# Nanobody substitutions against a YueH-like family protein

The target is a YueH-like family protein from Staphylococcaceae.

Target sequence: MALLINKRFIDEGKTIDVYLFEALNNQIIIAIPDWFWSYQMAMTLDEETCFEAILMQLFVFKEEEEAESIASQLTDWIETYKKEKD

Starting nanobody (VHH), numbered sequentially along the chain: AVQLQASGGGFVQPGGSLRLSCAASGFTPGIAIMGWFRQAPGKEREFVSAILFALDKPYYADSVKGRFTISRDNSKNTVYLQMNSLRAEDTATYYCAAKSRIPGSSYSLYYYWGQGTQVTVSS

Modelled complex:
Amino acid sequence: MALLINKRFIDEGKTIDVYLFEALNNQIIIAIPDWFWSYQMAMTLDEETCFEAILMQLFVFKEEEEAESIASQLTDWIETYKKEKD
Amino acid sequence: AVQLQASGGGFVQPGGSLRLSCAASGFTPGIAIMGWFRQAPGKEREFVSAILFALDKPYYADSVKGRFTISRDNSKNTVYLQMNSLRAEDTATYYCAAKSRIPGSSYSLYYYWGQGTQVTVSS
């Protein structure tokens, strides 16, 4: 069974639910249903590359400062999850 | 000093093509992300395309997918934007931007911006 983690943050005054779960082949999935958005990446990425990859995904629909803030938060949650799993 | 030199803008008719280039120098220890943003008069700056160097992976705004192709020359810290099937809506000043790579657990939020190059698509 994949581990499902729910986290929340505020975006433009709205509470945004974020779900993290494992997929096959050492992958992690980020899902944000309110944005109709998800992104899958290797759990083996180092922290800086994880941040950079998420940032690039968010640049498609978020302004630079917003994308950086959100990518930082998502990366911190993912890295915490990796440490707790070990 | 960090420098980003963009070139290749110009005037072109709808349906035409242009190729932009951006050469980077002075980045230490290296470049994490390099790419392009654009701004039309009276509009907000918007993301166009970038390459994530660690994964050698390109990214595109939805408005340019299938028409623009970003590539890089690893030996020169240079990225290229091939712009095909140009439309009037692509008219803007195009800015090269880059984010430096910083090793360790701390994120870098620094963007470096080049001077813009004008792209004008008009019949």
């Amino acid at each position: 069974m994949a581990l499902l983690i729910n986290k929340r943050f505020i975006d433009e005054g709205k509470t945004i639910d974020v779900y993290l779960f494992e997929a096959l082949n050492n992958q992690i999935i980020i899902a944000i249903p309110d944005w109709f958005w998800s992104y899958q990446m290797a759990m083996t990425l180092d922290e800086e590359t994880c941040f950079e990859a998420i940032l690039m995904q968010l640049f498609v629909f978020k302004e630079e400062e917003e994308a950086e803030s959100i990518a930082s938060q998502l990366t911190d949650w993912i890295e915490t999850y990796k440490k707790e799993k070990d | 000093a960090v420098q980003l030199q963009a070139s290749g803008g110009g005037f072109v008719q709808p349906g035409g093509s242009l190729r932009l280039s951006c050469a980077a120098s002075g980045f230490t220890p290296g470049i994490a992300i390099m790419g392009w943003f654009r701004q039309a008069p009276g509009k907000e700056r918007e993301f166009v395309s970038a390459i994530l160097f660690a994964l050698d992976k390109p990214y595109y705004a939805d408005s340019v997918k299938g028409r623009f192709t970003i590539s890089r020359d690893n030996s020169k810290n240079t990225v290229y934007l091939q712009m095909n099937s140009l439309r009037a809506e692509d008219t803007a000043t195009y800015y090269c931007a880059a984010k430096s790579r910083i090793p360790g657990s701390s994120y870098s939020l620094y963007y470096y911006w080049g001077q813009g190059t004008q792209v004008t698509v008009s019949s």

All structures and binding effects here come from computed models of the complex, not from measurements.

## 1. Y107R

In the starting design, our first reference, CDR3 Tyr107 hydrogen-bonds to target Glu47 and Asp76 and lies against Phe51, Ser72 and Thr75. With arginine, predicted affinity is about the same, and the reference stays. Arg107 forms salt bridges with both acids and hydrogen-bonds to Ser72, apparently an even trade for the ring.

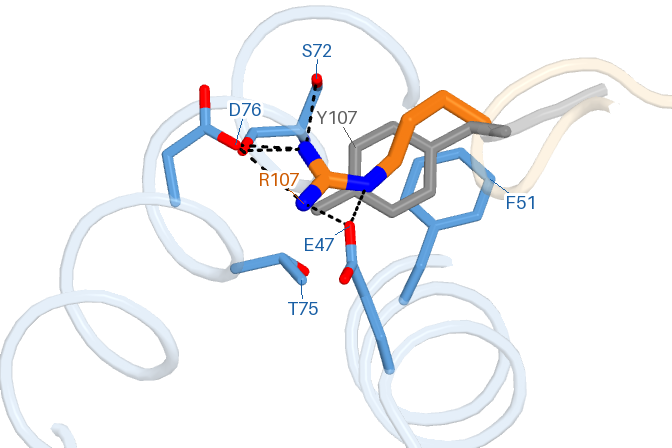
Y107R, with the old side chain gray, the new one orange, and target Glu47, Phe51, Ser72, Thr75 and Asp76 blue. Here and below, any dashes link polar atoms that lie close in one sampled model; a bond that most other predictions lack is treated as absent in the text.

## 2. R101N

CDR3 Arg101 forms salt bridges with target Asp46 and Glu52, touches Glu48 and hydrogen-bonds to Thr49. Predicted affinity falls sharply with asparagine. The mutant cannot be placed reliably on the target, probably because a short, neutral amide cannot engage this acidic patch as arginine does.

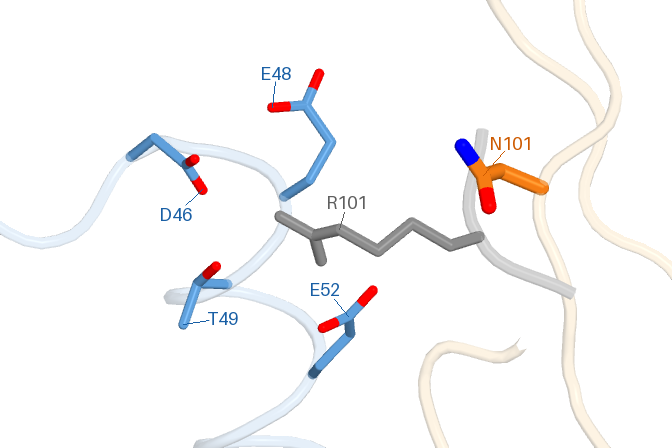
R101N overlaid on the reference pose, near target Asp46, Glu48, Thr49 and Glu52.

## 3. K57S and Y59V

In CDR2, Lys57 grazes target Tyr39, while Tyr59 rests on Met56 and Gln57. Together, the substitutions are expected to enhance affinity, and this mutant becomes the reference. Ser57 skims target Met56 and Val59 packs against it. Binder Leu52 gains Met56 as Phe47 loses it, and binder Leu55 reaches target Leu45. Smaller side chains may let CDR2 settle closer, though this mutant cannot separate their effects.

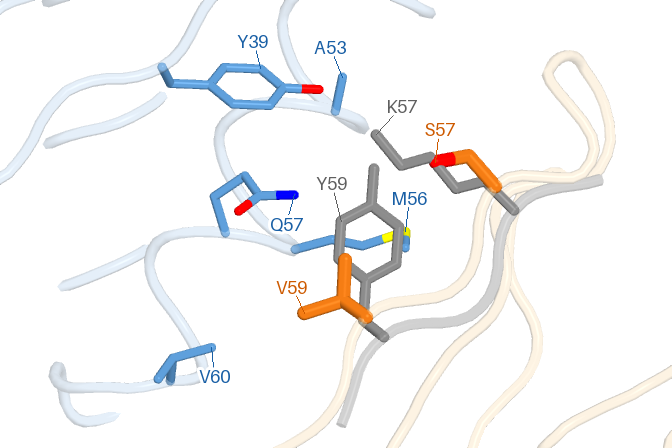
K57S and Y59V beside target Tyr39, Ala53, Met56, Gln57 and Val60.

## 4. R101Y and Y107N

In CDR3, Arg101 pairs with target Glu52, and Tyr107 hydrogen-bonds to Glu47 and Asp76. The double mutant is a much poorer predicted binder, with no dependable pose. Losing the arginine is a plausible cause, given R101N, but neither substitution is isolated here.

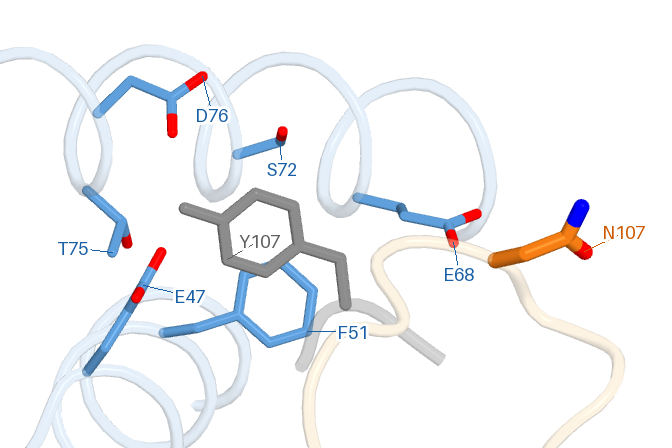
Y107N overlaid on the reference pose, near target Glu47, Phe51, Ser72 and Asp76.

## 5. L55G

The binder's Leu55, in CDR2, covers target Leu45 and Thr49. Glycine is expected to reduce affinity. It makes no consistent contact, so the likely cost is a lost hydrophobic patch.

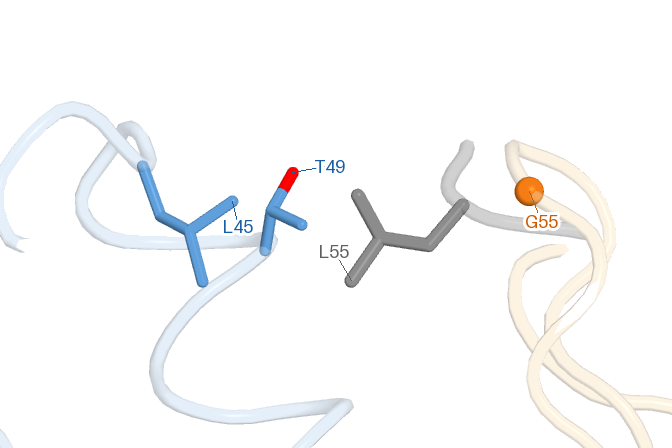
L55G next to target Leu45 and Thr49.

## 6. A54H

CDR2 Ala54 only brushes target Thr49. Predicted affinity falls with histidine. His54 now sits against Thr49, and binder Tyr111 picks up target Phe59, so the contacts do not explain the decline.

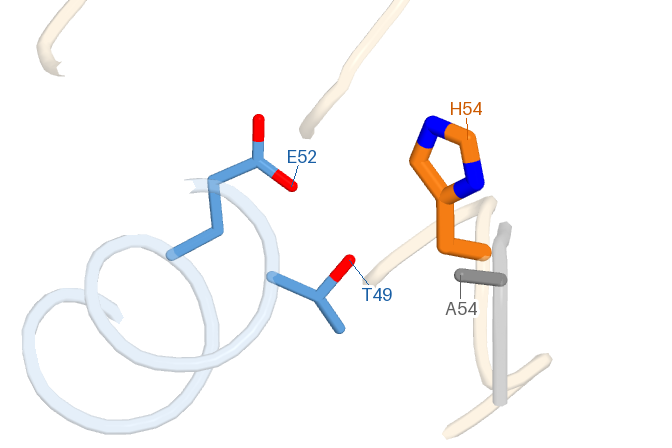
A54H near target Thr49 and Glu52.

## 7. L109V

CDR3 Leu109 has no stable target contact in this reference. Valine leaves predicted affinity essentially unchanged and is not kept. Val109 touches target Phe51 and Glu68, but these contacts seem to add little.

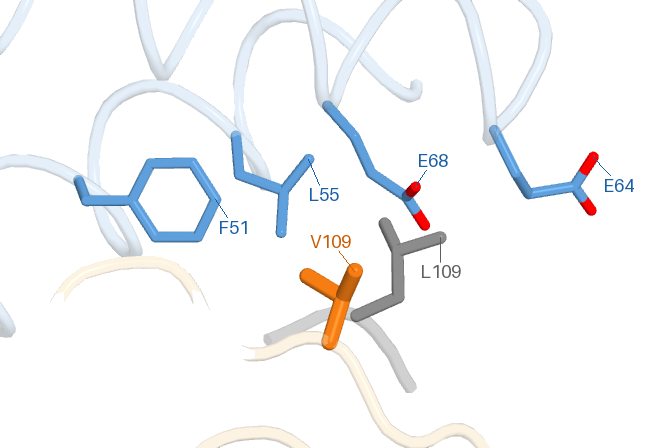
L109V with target Phe51, Leu55, Glu64 and Glu68.

## 8. A32Y

CDR1 Ala32 lies just within reach of target Glu52. Tyrosine is expected to reduce affinity greatly. No trustworthy complex emerges, suggesting there is too little room for a ring against this helix.

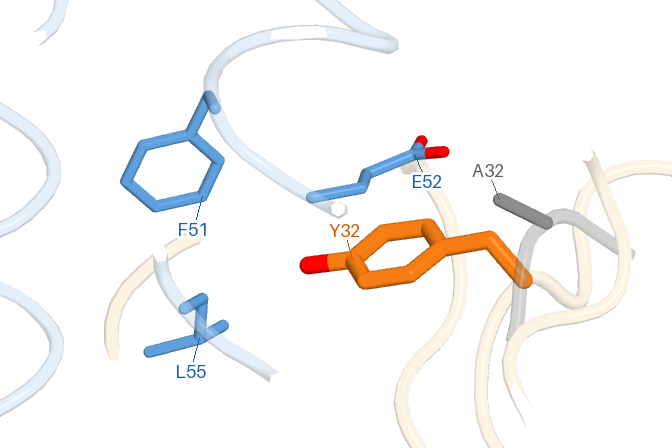
A32Y beside target Phe51, Glu52 and Leu55.

## 9. V59Y

CDR2 Val59, which contacts target Met56, reverts to tyrosine while Ser57 stays. Predicted affinity falls steeply. Tyr59 touches Met56 and Gln57, but binder Phe47, Leu52 and Leu55 lose target Val60, Met56 and Leu45, respectively. Valine therefore matters in this background, perhaps because the larger ring holds its neighbours away from the target.

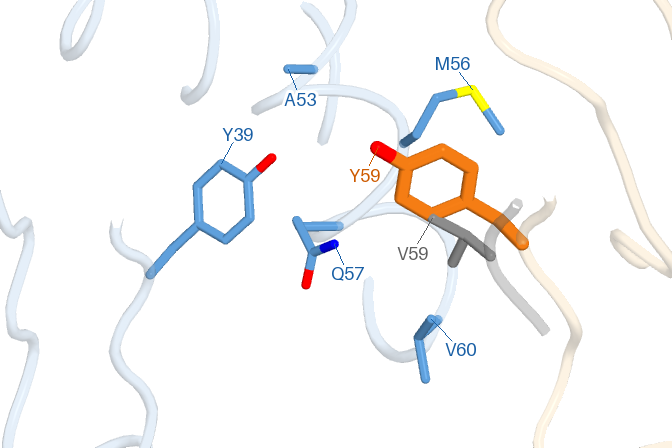
V59Y among target Tyr39, Ala53, Met56, Gln57 and Val60.

## 10. L52F

CDR2 Leu52 nestles against target Glu52, Ala53 and Met56. Phenylalanine makes a far poorer predicted binder. The models settle on no convincing arrangement, and a rigid ring probably overfills a site that suits leucine.

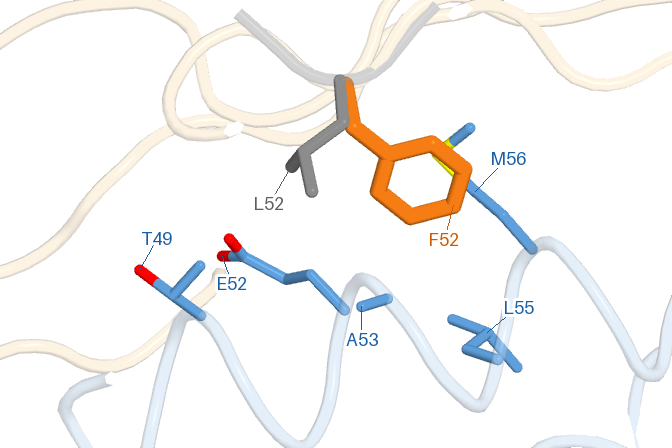
L52F overlaid on the reference pose, near target Thr49, Glu52, Ala53, Leu55 and Met56.

## 11. P58T

CDR2 Pro58 makes no lasting contact with the target. With threonine, predicted affinity rises, giving a new reference. Thr58 only grazes target Met56 and Gln57, which hardly explains the gain. Removing proline's backbone constraint may help the adjacent residues fit.

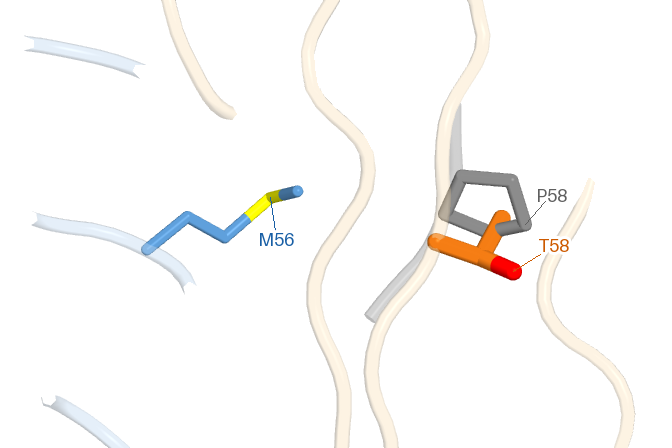
P58T beside target Met56.

## 12. V59Y

Val59, still against target Met56, is changed to tyrosine with Thr58 now next to it. Again, the mutant is a much poorer predicted binder. Tyr59 keeps Met56, but binder Ala50 and Leu52 lose it, and Ala32 loses target Glu52. In both backgrounds, the ring appears to disrupt the surrounding packing.

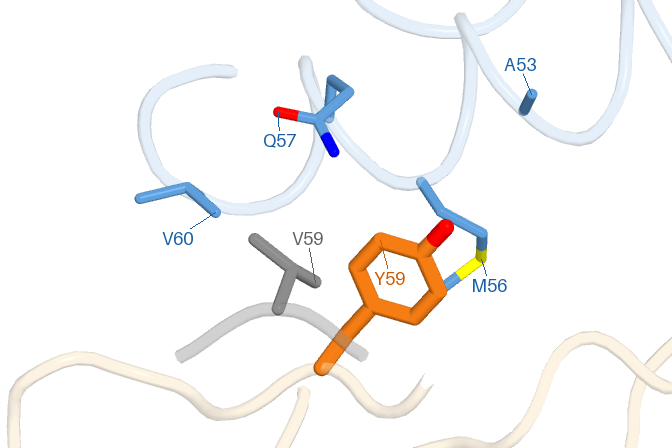
V59Y with target Ala53, Met56, Gln57 and Val60.

## 13. Y107T

In the current reference model, CDR3 Tyr107 merely skims target Glu68. Predicted affinity holds level with threonine, so tyrosine stays. Thr107 contacts target Phe51, Ser72 and Thr75 and hydrogen-bonds to Ser72. As with arginine, different contacts bring no net benefit, suggesting a tolerant position.

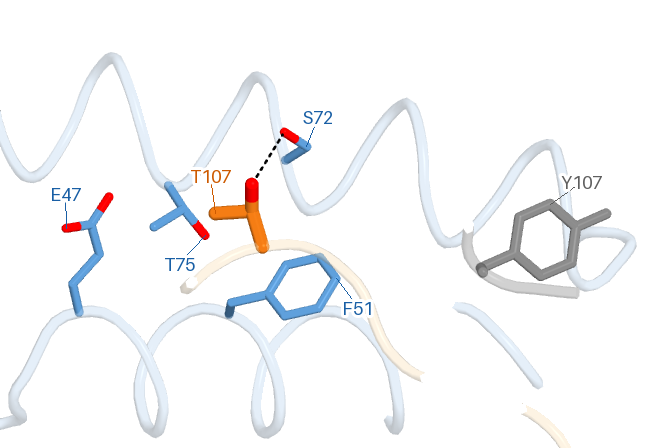
Y107T, with the reference binder overlaid on the new pose, near target Glu47, Phe51, Ser72 and Thr75.

## 14. L55A

Binder Leu55 still lies across target Leu45 and Thr49. Predicted affinity falls on trimming it to alanine. Like glycine, Ala55 has no persistent contact, which points to lost side-chain reach more than to glycine's flexibility.

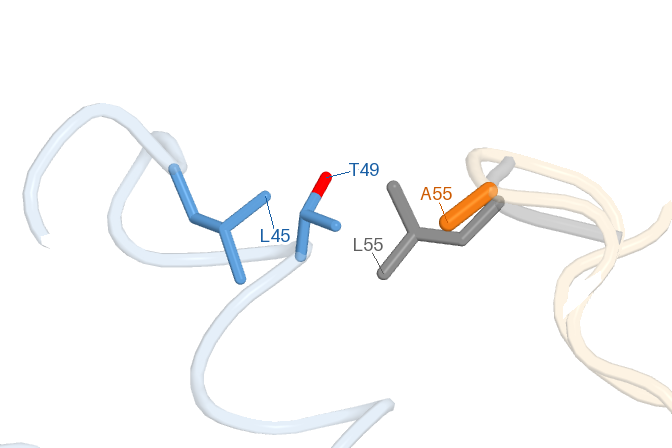
L55A next to target Leu45 and Thr49.

## 15. I33F and Y107N

CDR1 Ile33 contacts target Glu52 and Met56, while CDR3 Tyr107 brushes Glu68. The pair yields a comparable predicted binder and is not carried forward. Phe33 spans target Leu55, Met56 and Phe59, and Asn107 has no steady partner. Binder Tyr111 gains a hydrogen bond to target Glu68, while framework Phe37 loses Glu64. Both substitutions may be tolerated, or their effects may cancel.

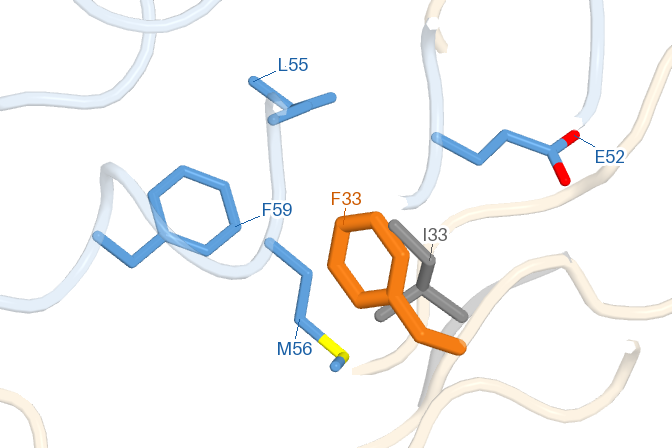
I33F against target Glu52, Leu55, Met56 and Phe59.

## 16. I51V

CDR2 Ile51 makes only marginal contact with target Met56. Valine is expected to leave affinity much as it is, and the reference stands. Val51 is equally peripheral, so the missing methyl group probably matters little.

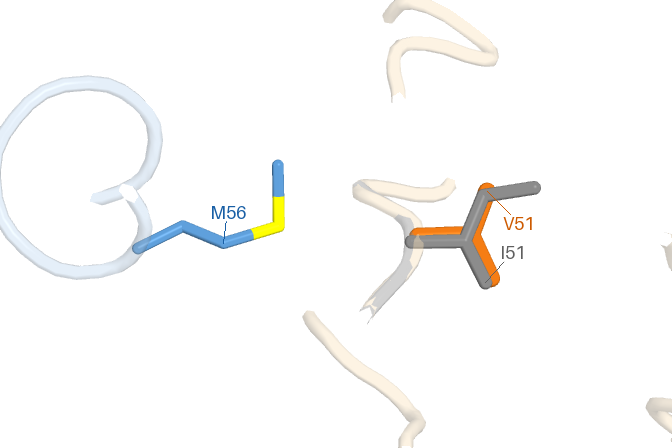
I51V near target Met56.

## 17. K99L

CDR3 Lys99 leans on target Leu55 and forms a salt bridge with Glu68. Predicted affinity rises with leucine, and the substitution is kept. Leu99 packs against target Phe59, while binder Tyr111 hydrogen-bonds to Glu68. Binder Val59 and Arg101 also gain target Gln57 and Glu48, respectively. A nonpolar side chain likely suits this hydrophobic surface better than a charge, and Glu68 still has a polar partner.

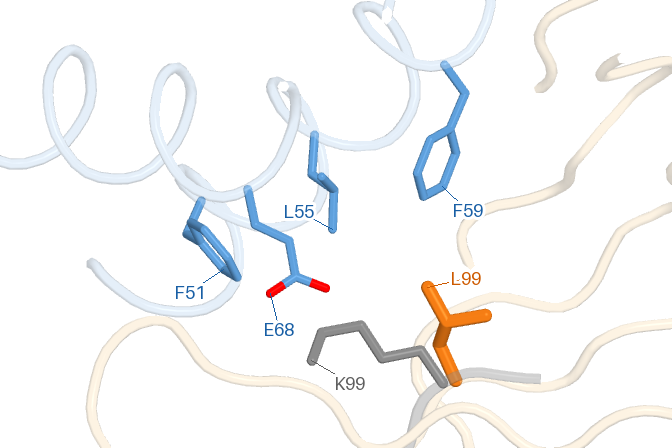
K99L among target Phe51, Leu55, Phe59 and Glu68.

## What the predictions favor

The best design overall carries K57S, P58T, Y59V and K99L. It is a far better predicted binder than the start, with a confidently modelled interface.

Final sequence: AVQLQASGGGFVQPGGSLRLSCAASGFTPGIAIMGWFRQAPGKEREFVSAILFALDSTVYADSVKGRFTISRDNSKNTVYLQMNSLRAEDTATYYCAALSRIPGSSYSLYYYWGQGTQVTVSS

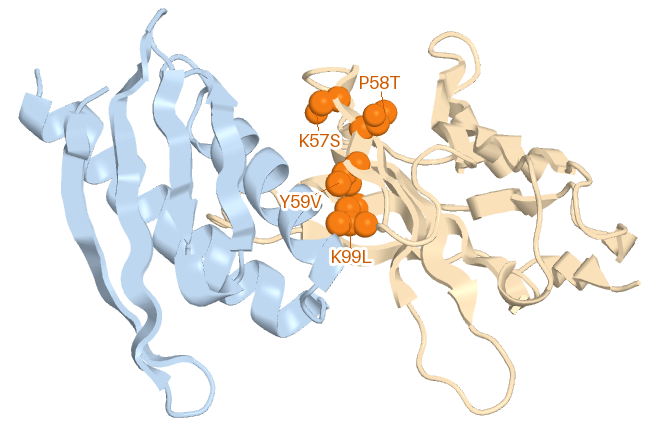
The final complex, with the target pale blue, the binder pale orange, and side chains that differ from the start as orange spheres.

The predictions favor aliphatic side chains over the target's helical face around Met56 and Phe59: leucine at binder positions 52 and 99, and compact valine at 59. Binder Ile33, Phe47, Ala50 and Tyr111 complete that cover. Binder position 55 does best with leucine, long enough to reach target Leu45 and Thr49, and position 58 prefers threonine to proline.

Around this core, the target's acids have positive or hydrogen-bonding partners. Binder Arg101 pairs with Glu52, and both mutants lacking it are much poorer predicted binders. Framework Arg45 pairs with Glu64 and CDR3 Tyr111 bonds to Glu68, although neither is varied here. Binder positions 51, 107 and 109 tolerate the single substitutions tried.

The models argue against aromatic rings at binder positions 32, 52 and 59, histidine at 54, shortening Leu55, and giving up Arg101.